Designing a minibinder against a bacterial VRR-NUC domain-containing protein

Consider a histidine near the N terminus of our target, a bacterial VRR-NUC domain-containing protein. It met the starting design, an 83-residue minibinder, in two ways: its backbone paired with the binder's first strand, while the binder's helix leaned against it. Every structure and outcome here was computed rather than measured, with binding predicted from how a model rated the interface.

The target sequence: MTMHAISLRDPRPVSEESIQRAVIQHLKLTAAPGVVYFHCPNGEARSKATGARLKAMGVRRGVADICLVLPSGRSAFLELKSAKGRPSDEQKAFAADVSKSGALYAVAASIDQALQILIEWGALNARKEAA

The starting binder: SIEGEAYLEIEDNKIIKFSFEGTYDPDDSPYSEDEIKDMIYVKLYDLLEEIIKENPDLKVGLGIAILRIDGNKITLELKPRDQ

Modelled complex:
């Protein structure tokens, strides 16, 4: 058994980026067999020429932070927010479009919420039950 | 502040348990329970990732666990997954 001390002397709320990284870490360790997951990057800084080219190539704003294909083959989309984040109009439009197509869509404002949603979708392995 | 300890148990070159036990003062915290959990999740999973990276032959197969806060006590226990 190995012990590691944990101390957060001046704790601060985590960023949306940190939430996403932690959720991906959970998926790397605990994703159910057959689950496919990936992130569609939406760069924050780019030239107008690069932006126009990417749109012509089919890039869409508002895509959820984590995209999944579940073992059933069903598409699922998880949007991550910090406690103070708000959905953009593009995110709302994406949510509506994929939901109309029969995909799963959810927003999580914390790592705990994200994990619960992923469990409900069958995307994460159940832990070994305590007897 | 949040204070605690993470514990790692290895058997036959396999992680069989990763746990955390800690405390904070909920009456002195300006943060929600979810925000506190997020801070701890980030710290613990970064530590676990570092340990796995430094021990590439280690077998890892953990099930999902949810952080619990009960009063001032904070706990997490990751155990081997069912399959």
């Amino acid at each position: 058994m190995t012990m590691h001390a944990i101390s957060l002397r001046d704790p601060r709320p985590v960023s949306e980026e940190s939430i996403q990284r932690a959720v991906i870490q959970h998926l790397k360790l605990t994703a159910a067999p057959g689950v496919v997951y990936f992130h569609c990057p939406n760069g924050e800084a780019r030239s107008k020429a690069t932006g126009a080219r990417l749109k012509a190539m089919g890039v869409r704003r508002g895509v959820a932070d984590i995209c999944l294909v579940l073992p059933s083959g069903r598409s699922a989309f998880l949007e991550l927010k910090s406690a103070k984040g708000r959905p953009s109009d593009e995110q709302k439009a994406f949510a509506a479009d994929v939901s109309k197509s029969g995909a799963l869509y959810a927003v999580a404002a914390s790592i705990d919420q994200a994990l619960q949603i992923l469990i409900e979708w069958g995307a994460l392995n159940a832990r070994k039950e305590a007897a | 502040s949040i204070e605690g300890e993470a514990y790692l148990e290895i058997e036959d070159n396999k992680i069989i348990k990763f746990s955390f036990e800690g405390t904070y003062d909920p009456d002195d915290s300006p943060y929600s329970e979810d925000e506190i959990k997020d801070m701890i999740y980030v710290k613990l999973y970064d530590l676990l990732e570092e340990i796995i990276k430094e021990n590439p032959d280690l077998k890892v197969g953990l099930g999902i666990a949810i952080l619990r806060i009960d009063g001032n006590k904070i706990t997490l226990e990751l155990k081997p997954r069912d399959q």

That histidine was target His4. The binder's helix also lay across target helices bearing Leu29 and Leu115, and a binder loop reached toward target Asn125. Each trial made one or two swaps in the current lead, the best binder up to that point.

1. The first trial changed Glu35 to Arg and Leu47 to Glu, helix residues that had touched target Ala83 and His4, respectively. Predicted binding was far weaker. The variant could not be placed on the target with confidence, so no contacts explained the loss or singled out either swap.

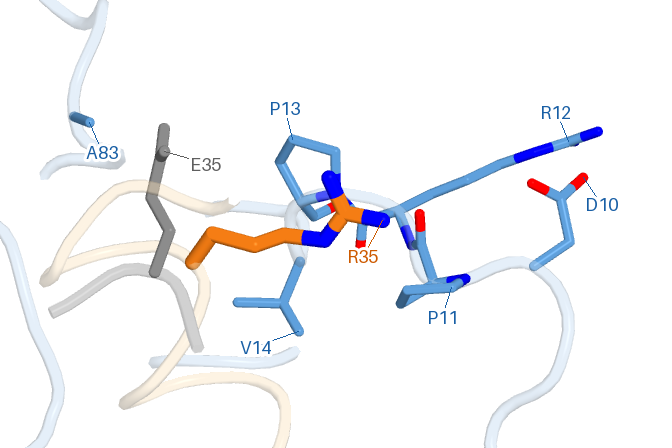
Glu35 to Arg, overlaid on the earlier pose, with the old side chain gray, the new one orange and target residues, including Pro13 and Ala83, blue. In every panel, a dashed line is a polar contact in that particular model; the discussion ignores those that don't recur across predictions.

2. Leu8 to Pro altered a strand residue whose backbone had hydrogen-bonded to target Thr2. The swap was predicted to be deleterious. That bond disappeared, probably because proline lacks an amide hydrogen and fits poorly into paired strands.

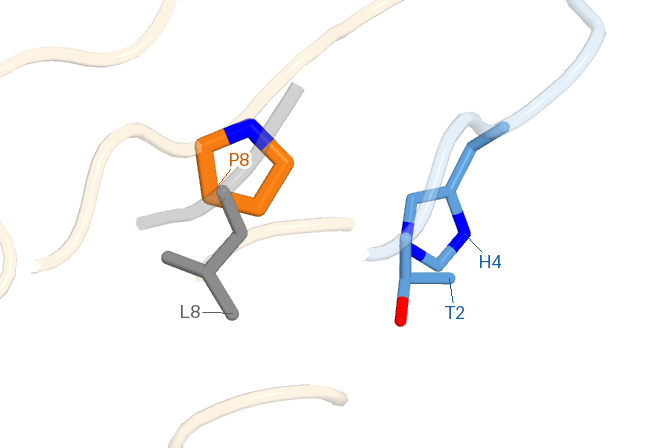
Leu8 to Pro, beside target Thr2 and His4.

3. In the loop, Ile66 to Leu reshaped a side chain resting on target Leu115. It came out ahead in the prediction and was carried forward. The leucine kept that contact and added target Gln116 and Ile119, suggesting that branching farther from the backbone suited this helical surface.

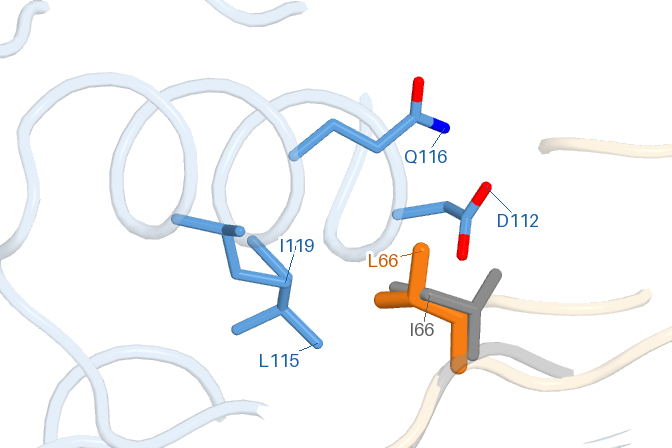
Ile66 to Leu, with target Leu115, Gln116 and Ile119.

4. Ile64 to Val shortened a loop residue that had touched target His26, Ile119 and Leu124, among others, and paired with the backbone of target Asn125 and Arg127. This was predicted to be neutral, and the current lead stood. Valine lost target His26 and the Arg127 bond but held Ile119, Leu124 and the Asn125 bond, which apparently sufficed.

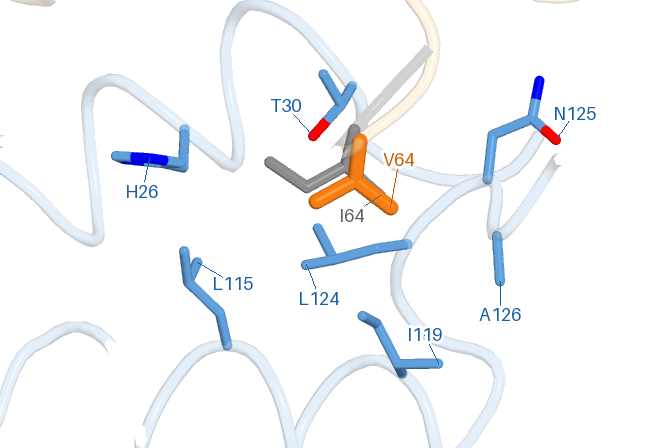
Ile64 to Val, among target His26, Ile119, Leu124 and Asn125.

5. Gly4 to Ser came with Leu8 to His, at strand positions paired with target Ile6 and Thr2. Together they were computed to be highly unfavorable. Both pairings survived, and serine added a bond to the backbone of target Ile6, but binder Glu3 let go of target Ser7. The new side chains may have disturbed how the strand sat.

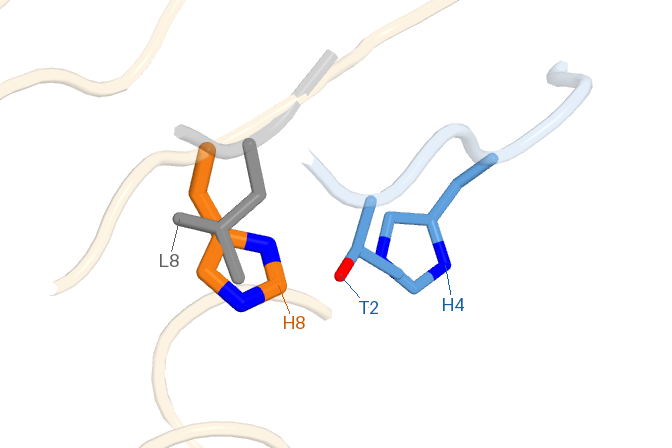
Leu8 to His, near target Thr2 and His4.

6. Next were Met39 to Gln, in the helix against target Pro11 through Pro13, and Ile64 to Asp, on target Ile119 and Leu124. The pair came out behind in the prediction. Glutamine bonded to the backbone of target Arg12 but left Pro13, while aspartate lost several contacts yet stayed on the hydrophobic patch. Burying a charge there was plausibly costly, though neither swap was tested alone.

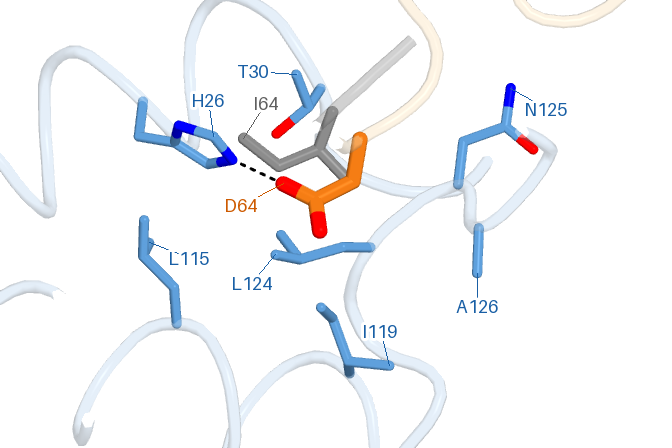
Ile64 to Asp, with target Ile119, Leu124 and Asn125.

7. Leu8 to Phe put an aromatic ring on the strand residue paired with target Thr2. This was predicted to weaken binding. The pairing held and the ring touched target Thr2, but distant contacts slipped, including binder Leu66 on target Ile119. Perhaps the extra bulk unsettled the binder's fit.

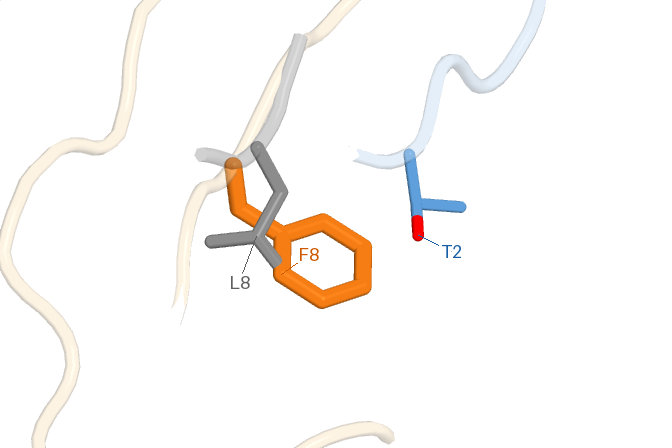
Leu8 to Phe, next to target Thr2.

8. Glu5 to Asp and Ala6 to Lys changed strand neighbors, one lying against target Met3 and the other paired with target His4. Predicted binding was weaker. Aspartate left target Met3, lysine settled against target His4 and Ile6, and binder Leu47 lost its hold on that histidine. The long lysine may have crowded the helix aside.

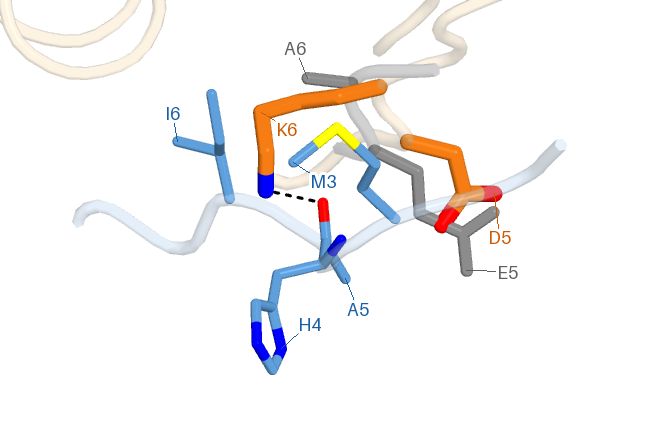
Ala6 to Lys and Glu5 to Asp, along target Met3 through Ile6.

9. Gly4 to Trp, on the strand opposite target Ile6, accompanied Ile51 to Thr, where the helix had grazed target His4. The variant came out far behind in the prediction. Tryptophan touched target Ile6 and Leu8, threonine made no lasting contact, and binder Ser1 and Glu3 lost target Arg9 and Ser7. The large ring may have displaced the start of the strand, though either swap could have contributed.

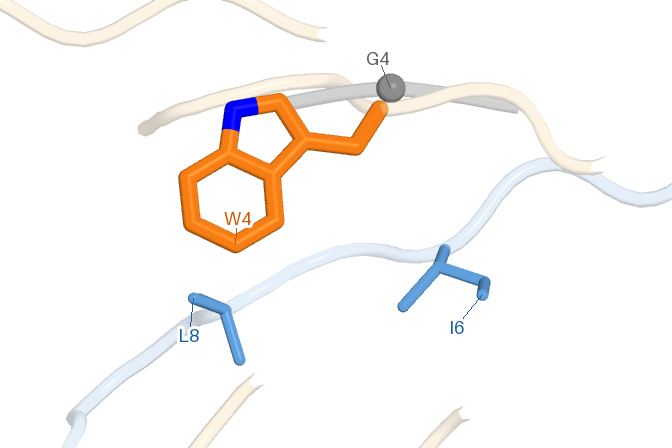
Gly4 to Trp, beside target Ile6 and Leu8.

10. This trial combined Glu3 to Thr with Tyr41 to Met. The strand glutamate had bonded to target Ser7, and the helix tyrosine had covered target His26, Ile111 and Leu115 while bonding to Asp112. The combination was predicted to be strongly deleterious. Both hydrogen bonds vanished, and methionine retained only target Ile111. Presumably threonine lacked the reach, and methionine could replace neither ring nor hydroxyl.

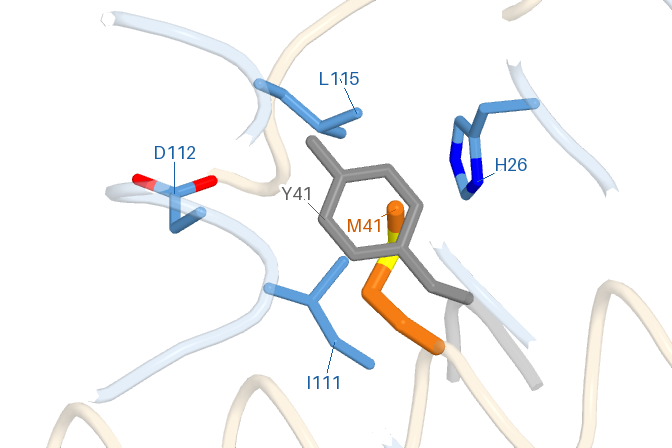
Tyr41 to Met, with target His26, Ile111, Asp112 and Leu115.

11. Tyr45 to Phe removed the hydroxyl from a helix residue lying on target Gln25, His26 and Leu29. Predicted binding was essentially unchanged, and the swap was not kept. Phenylalanine touched the same residues, so the ring seemed to matter more than the hydroxyl.

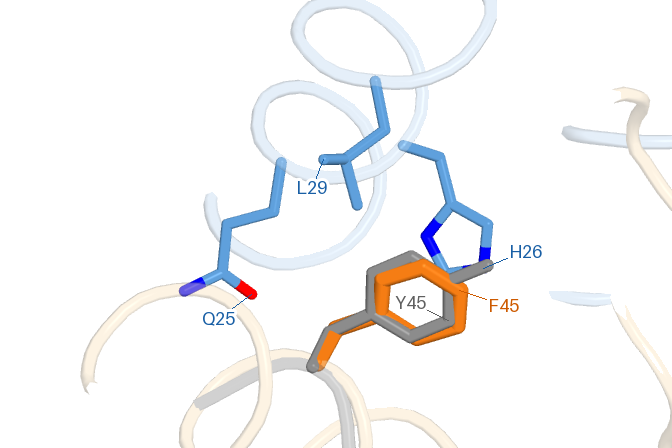
Tyr45 to Phe, against target Gln25, His26 and Leu29.

12. Gly4 to Tyr, opposite target Ile6, joined Asp38 to Arg, where the helix had bonded to the backbone of target Ile111. The result was computed to be unfavorable. The binder shifted, its strand pairing in a new register, with tyrosine bonding to the target backbone at Asp10 and arginine at Glu17. Aspartate had probably capped the start of a target helix, a job ill suited to arginine, but tyrosine's bulk could also have driven the move.

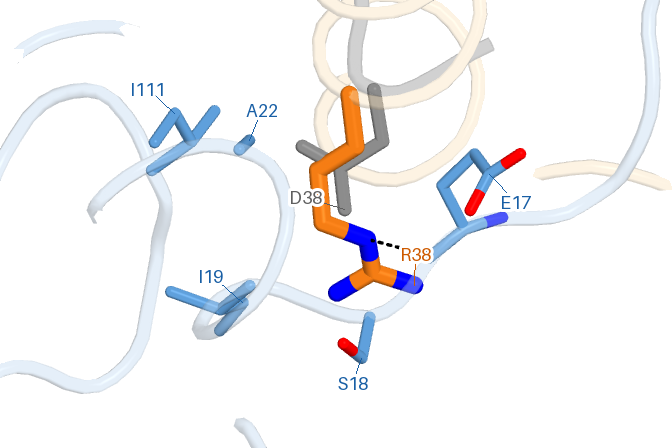
Asp38 to Arg, with the old binder overlaid on the new pose, near target Glu17, Ser18, Ile19 and Ile111.

13. Leu48 to Thr placed a small polar residue where the helix had met target Leu29. It was predicted to weaken binding. Threonine gave up that contact for a hydrogen bond to target Gln25, while binder Asp46 lost its own bond to that glutamine. The new bond seemingly could not repay the lost hydrophobic packing.

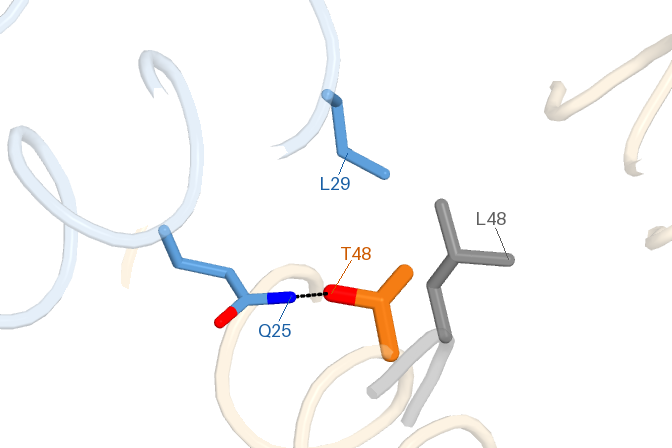
Leu48 to Thr, with target Gln25 and Leu29.

14. Glu35 to Leu removed a charge from a helix position that only brushed target Pro13 and Ala83. This swap came out behind in the prediction. Leucine settled on target Pro13, but binder Met39 lost target Arg12 and Pro13, suggesting that the two side chains competed for one surface.

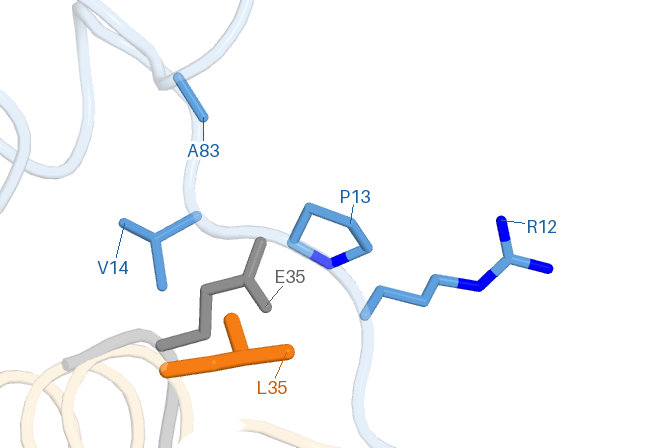
Glu35 to Leu, near target Arg12, Pro13 and Ala83.

15. Leu78 to Gln changed a residue in the fourth strand that had no consistent contact with the target. It was predicted to be beneficial, and the variant became the current lead. Glutamine merely skimmed target Thr30, while binder Ile64 and Leu66 lost target His26 and Gln116, so the contacts did not explain the gain.

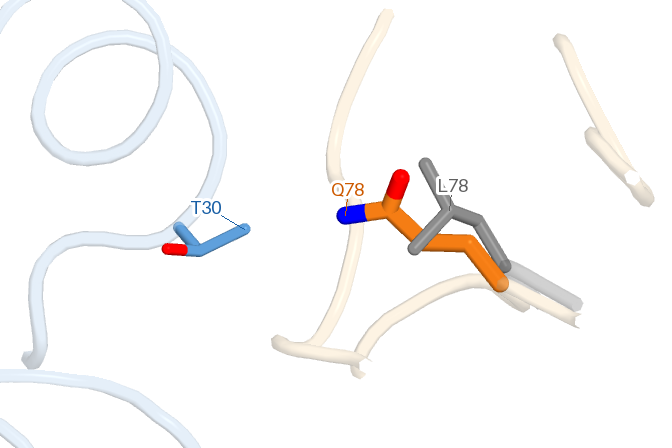
Leu78 to Gln, near target Thr30.

16. Tyr7 to Arg, on the strand against target Met3, came with Gly63 to Ser, in a loop lightly touching target Thr30, Asn125 and Arg127. Predicted binding was stronger, and both swaps were kept. Arginine stayed on target Met3, serine rested against target Ala126 and Arg127, and binder Arg81 gained a bond to the backbone of target Ala31. A closer loop fit may have helped, but neither swap could be credited alone.

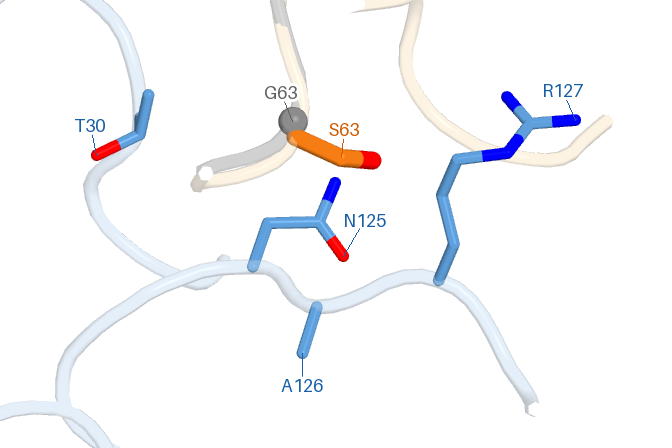
Gly63 to Ser, with target Thr30, Asn125, Ala126 and Arg127.

17. Leu8 to Trp and Leu47 to Val altered the strand residue paired with target Thr2 and a helix residue on target His4. They were predicted to weaken binding greatly. Tryptophan spread over target Thr2 through His4 and valine still reached the histidine, but binder Arg7 and Glu9 lost target Met3 and Met1. As with phenylalanine, bulk at position 8 may have disturbed the fit, though valine's share was unknown.

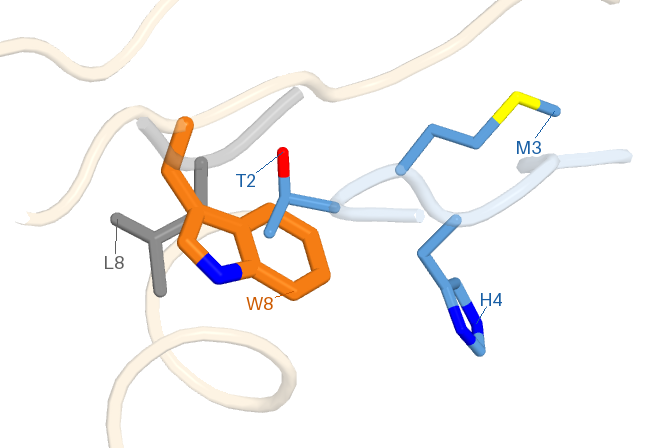
Leu8 to Trp, along target Thr2, Met3 and His4.

18. Leu62 to Ala trimmed a loop residue whose backbone had bonded to that of target Leu29. The swap was computed to be very unfavorable. The bond was lost, alanine scarcely reached target Thr30, and binder Tyr41 and Tyr45 came off target His26 and Leu29, respectively. The leucine side chain had probably braced the loop in position.

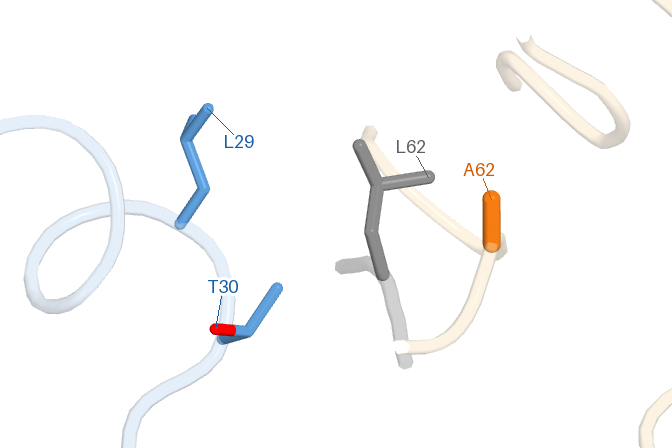
Leu62 to Ala, beside target Leu29 and Thr30.

19. Glu5 to Ser shortened a strand side chain lying on target Met3. It was predicted to be neutral, leaving the current lead in place. Serine made only glancing contact with target Met3 and His4, while binder Arg7 picked up target Met1, so the glutamate's packing appeared dispensable.

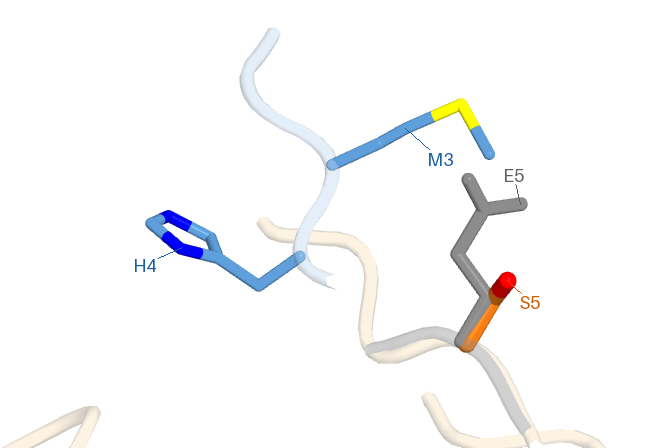
Glu5 to Ser, near target Met3 and His4.

The best design overall came from trial 16 and carried Ile66 to Leu, Leu78 to Gln, Tyr7 to Arg and Gly63 to Ser. Its predicted binding was far stronger than the starting design's, and its interface was modelled with confidence.

The final sequence: SIEGEARLEIEDNKIIKFSFEGTYDPDDSPYSEDEIKDMIYVKLYDLLEEIIKENPDLKVGLSIALLRIDGNKITLEQKPRDQ

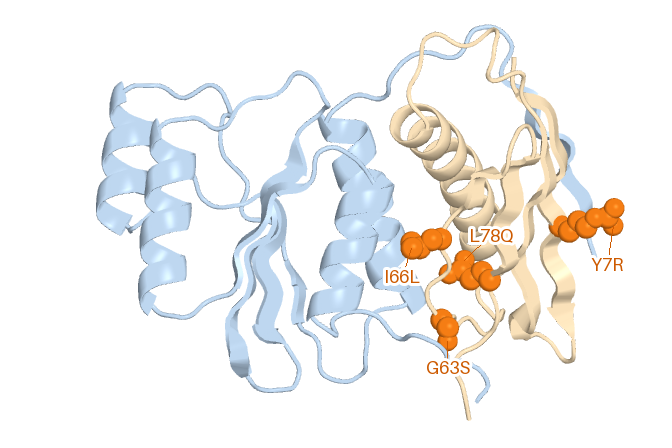
The whole final complex, with the target pale blue, the binder pale orange and the side chains that differ from the start as orange spheres.

So what did this target want from a binder? The predictions favored a strand paired with the target's N-terminal backbone through binder Ile2, Gly4, Ala6 and Leu8. Leucine at position 8 outdid proline and phenylalanine, and every variant with a larger residue at 4 or 6 fell behind, though always alongside another swap. Position 5 tolerated serine.

Along the binder's helix, the favored designs kept Asp38 at the backbone of target Ile111, Met39 on target Pro11 through Pro13, Tyr41 bonded to target Asp112 and Leu47 on target His4, all on the evidence of paired swaps. Against target Leu29, either tyrosine or phenylalanine served at position 45, and leucine was preferred to threonine at 48.

In the binder's loop, the predictions favored leucine at 62, isoleucine or valine at 64 and leucine at 66, the latter two covering the hydrophobic patch of target Leu115, Ile119 and Leu124. They also favored Gln78, for unclear reasons, and Arg7 together with Ser63. They argued against proline or added bulk at the strand's pairing positions, polar residues on hydrophobic patches, and new contacts won by displacing a neighbor.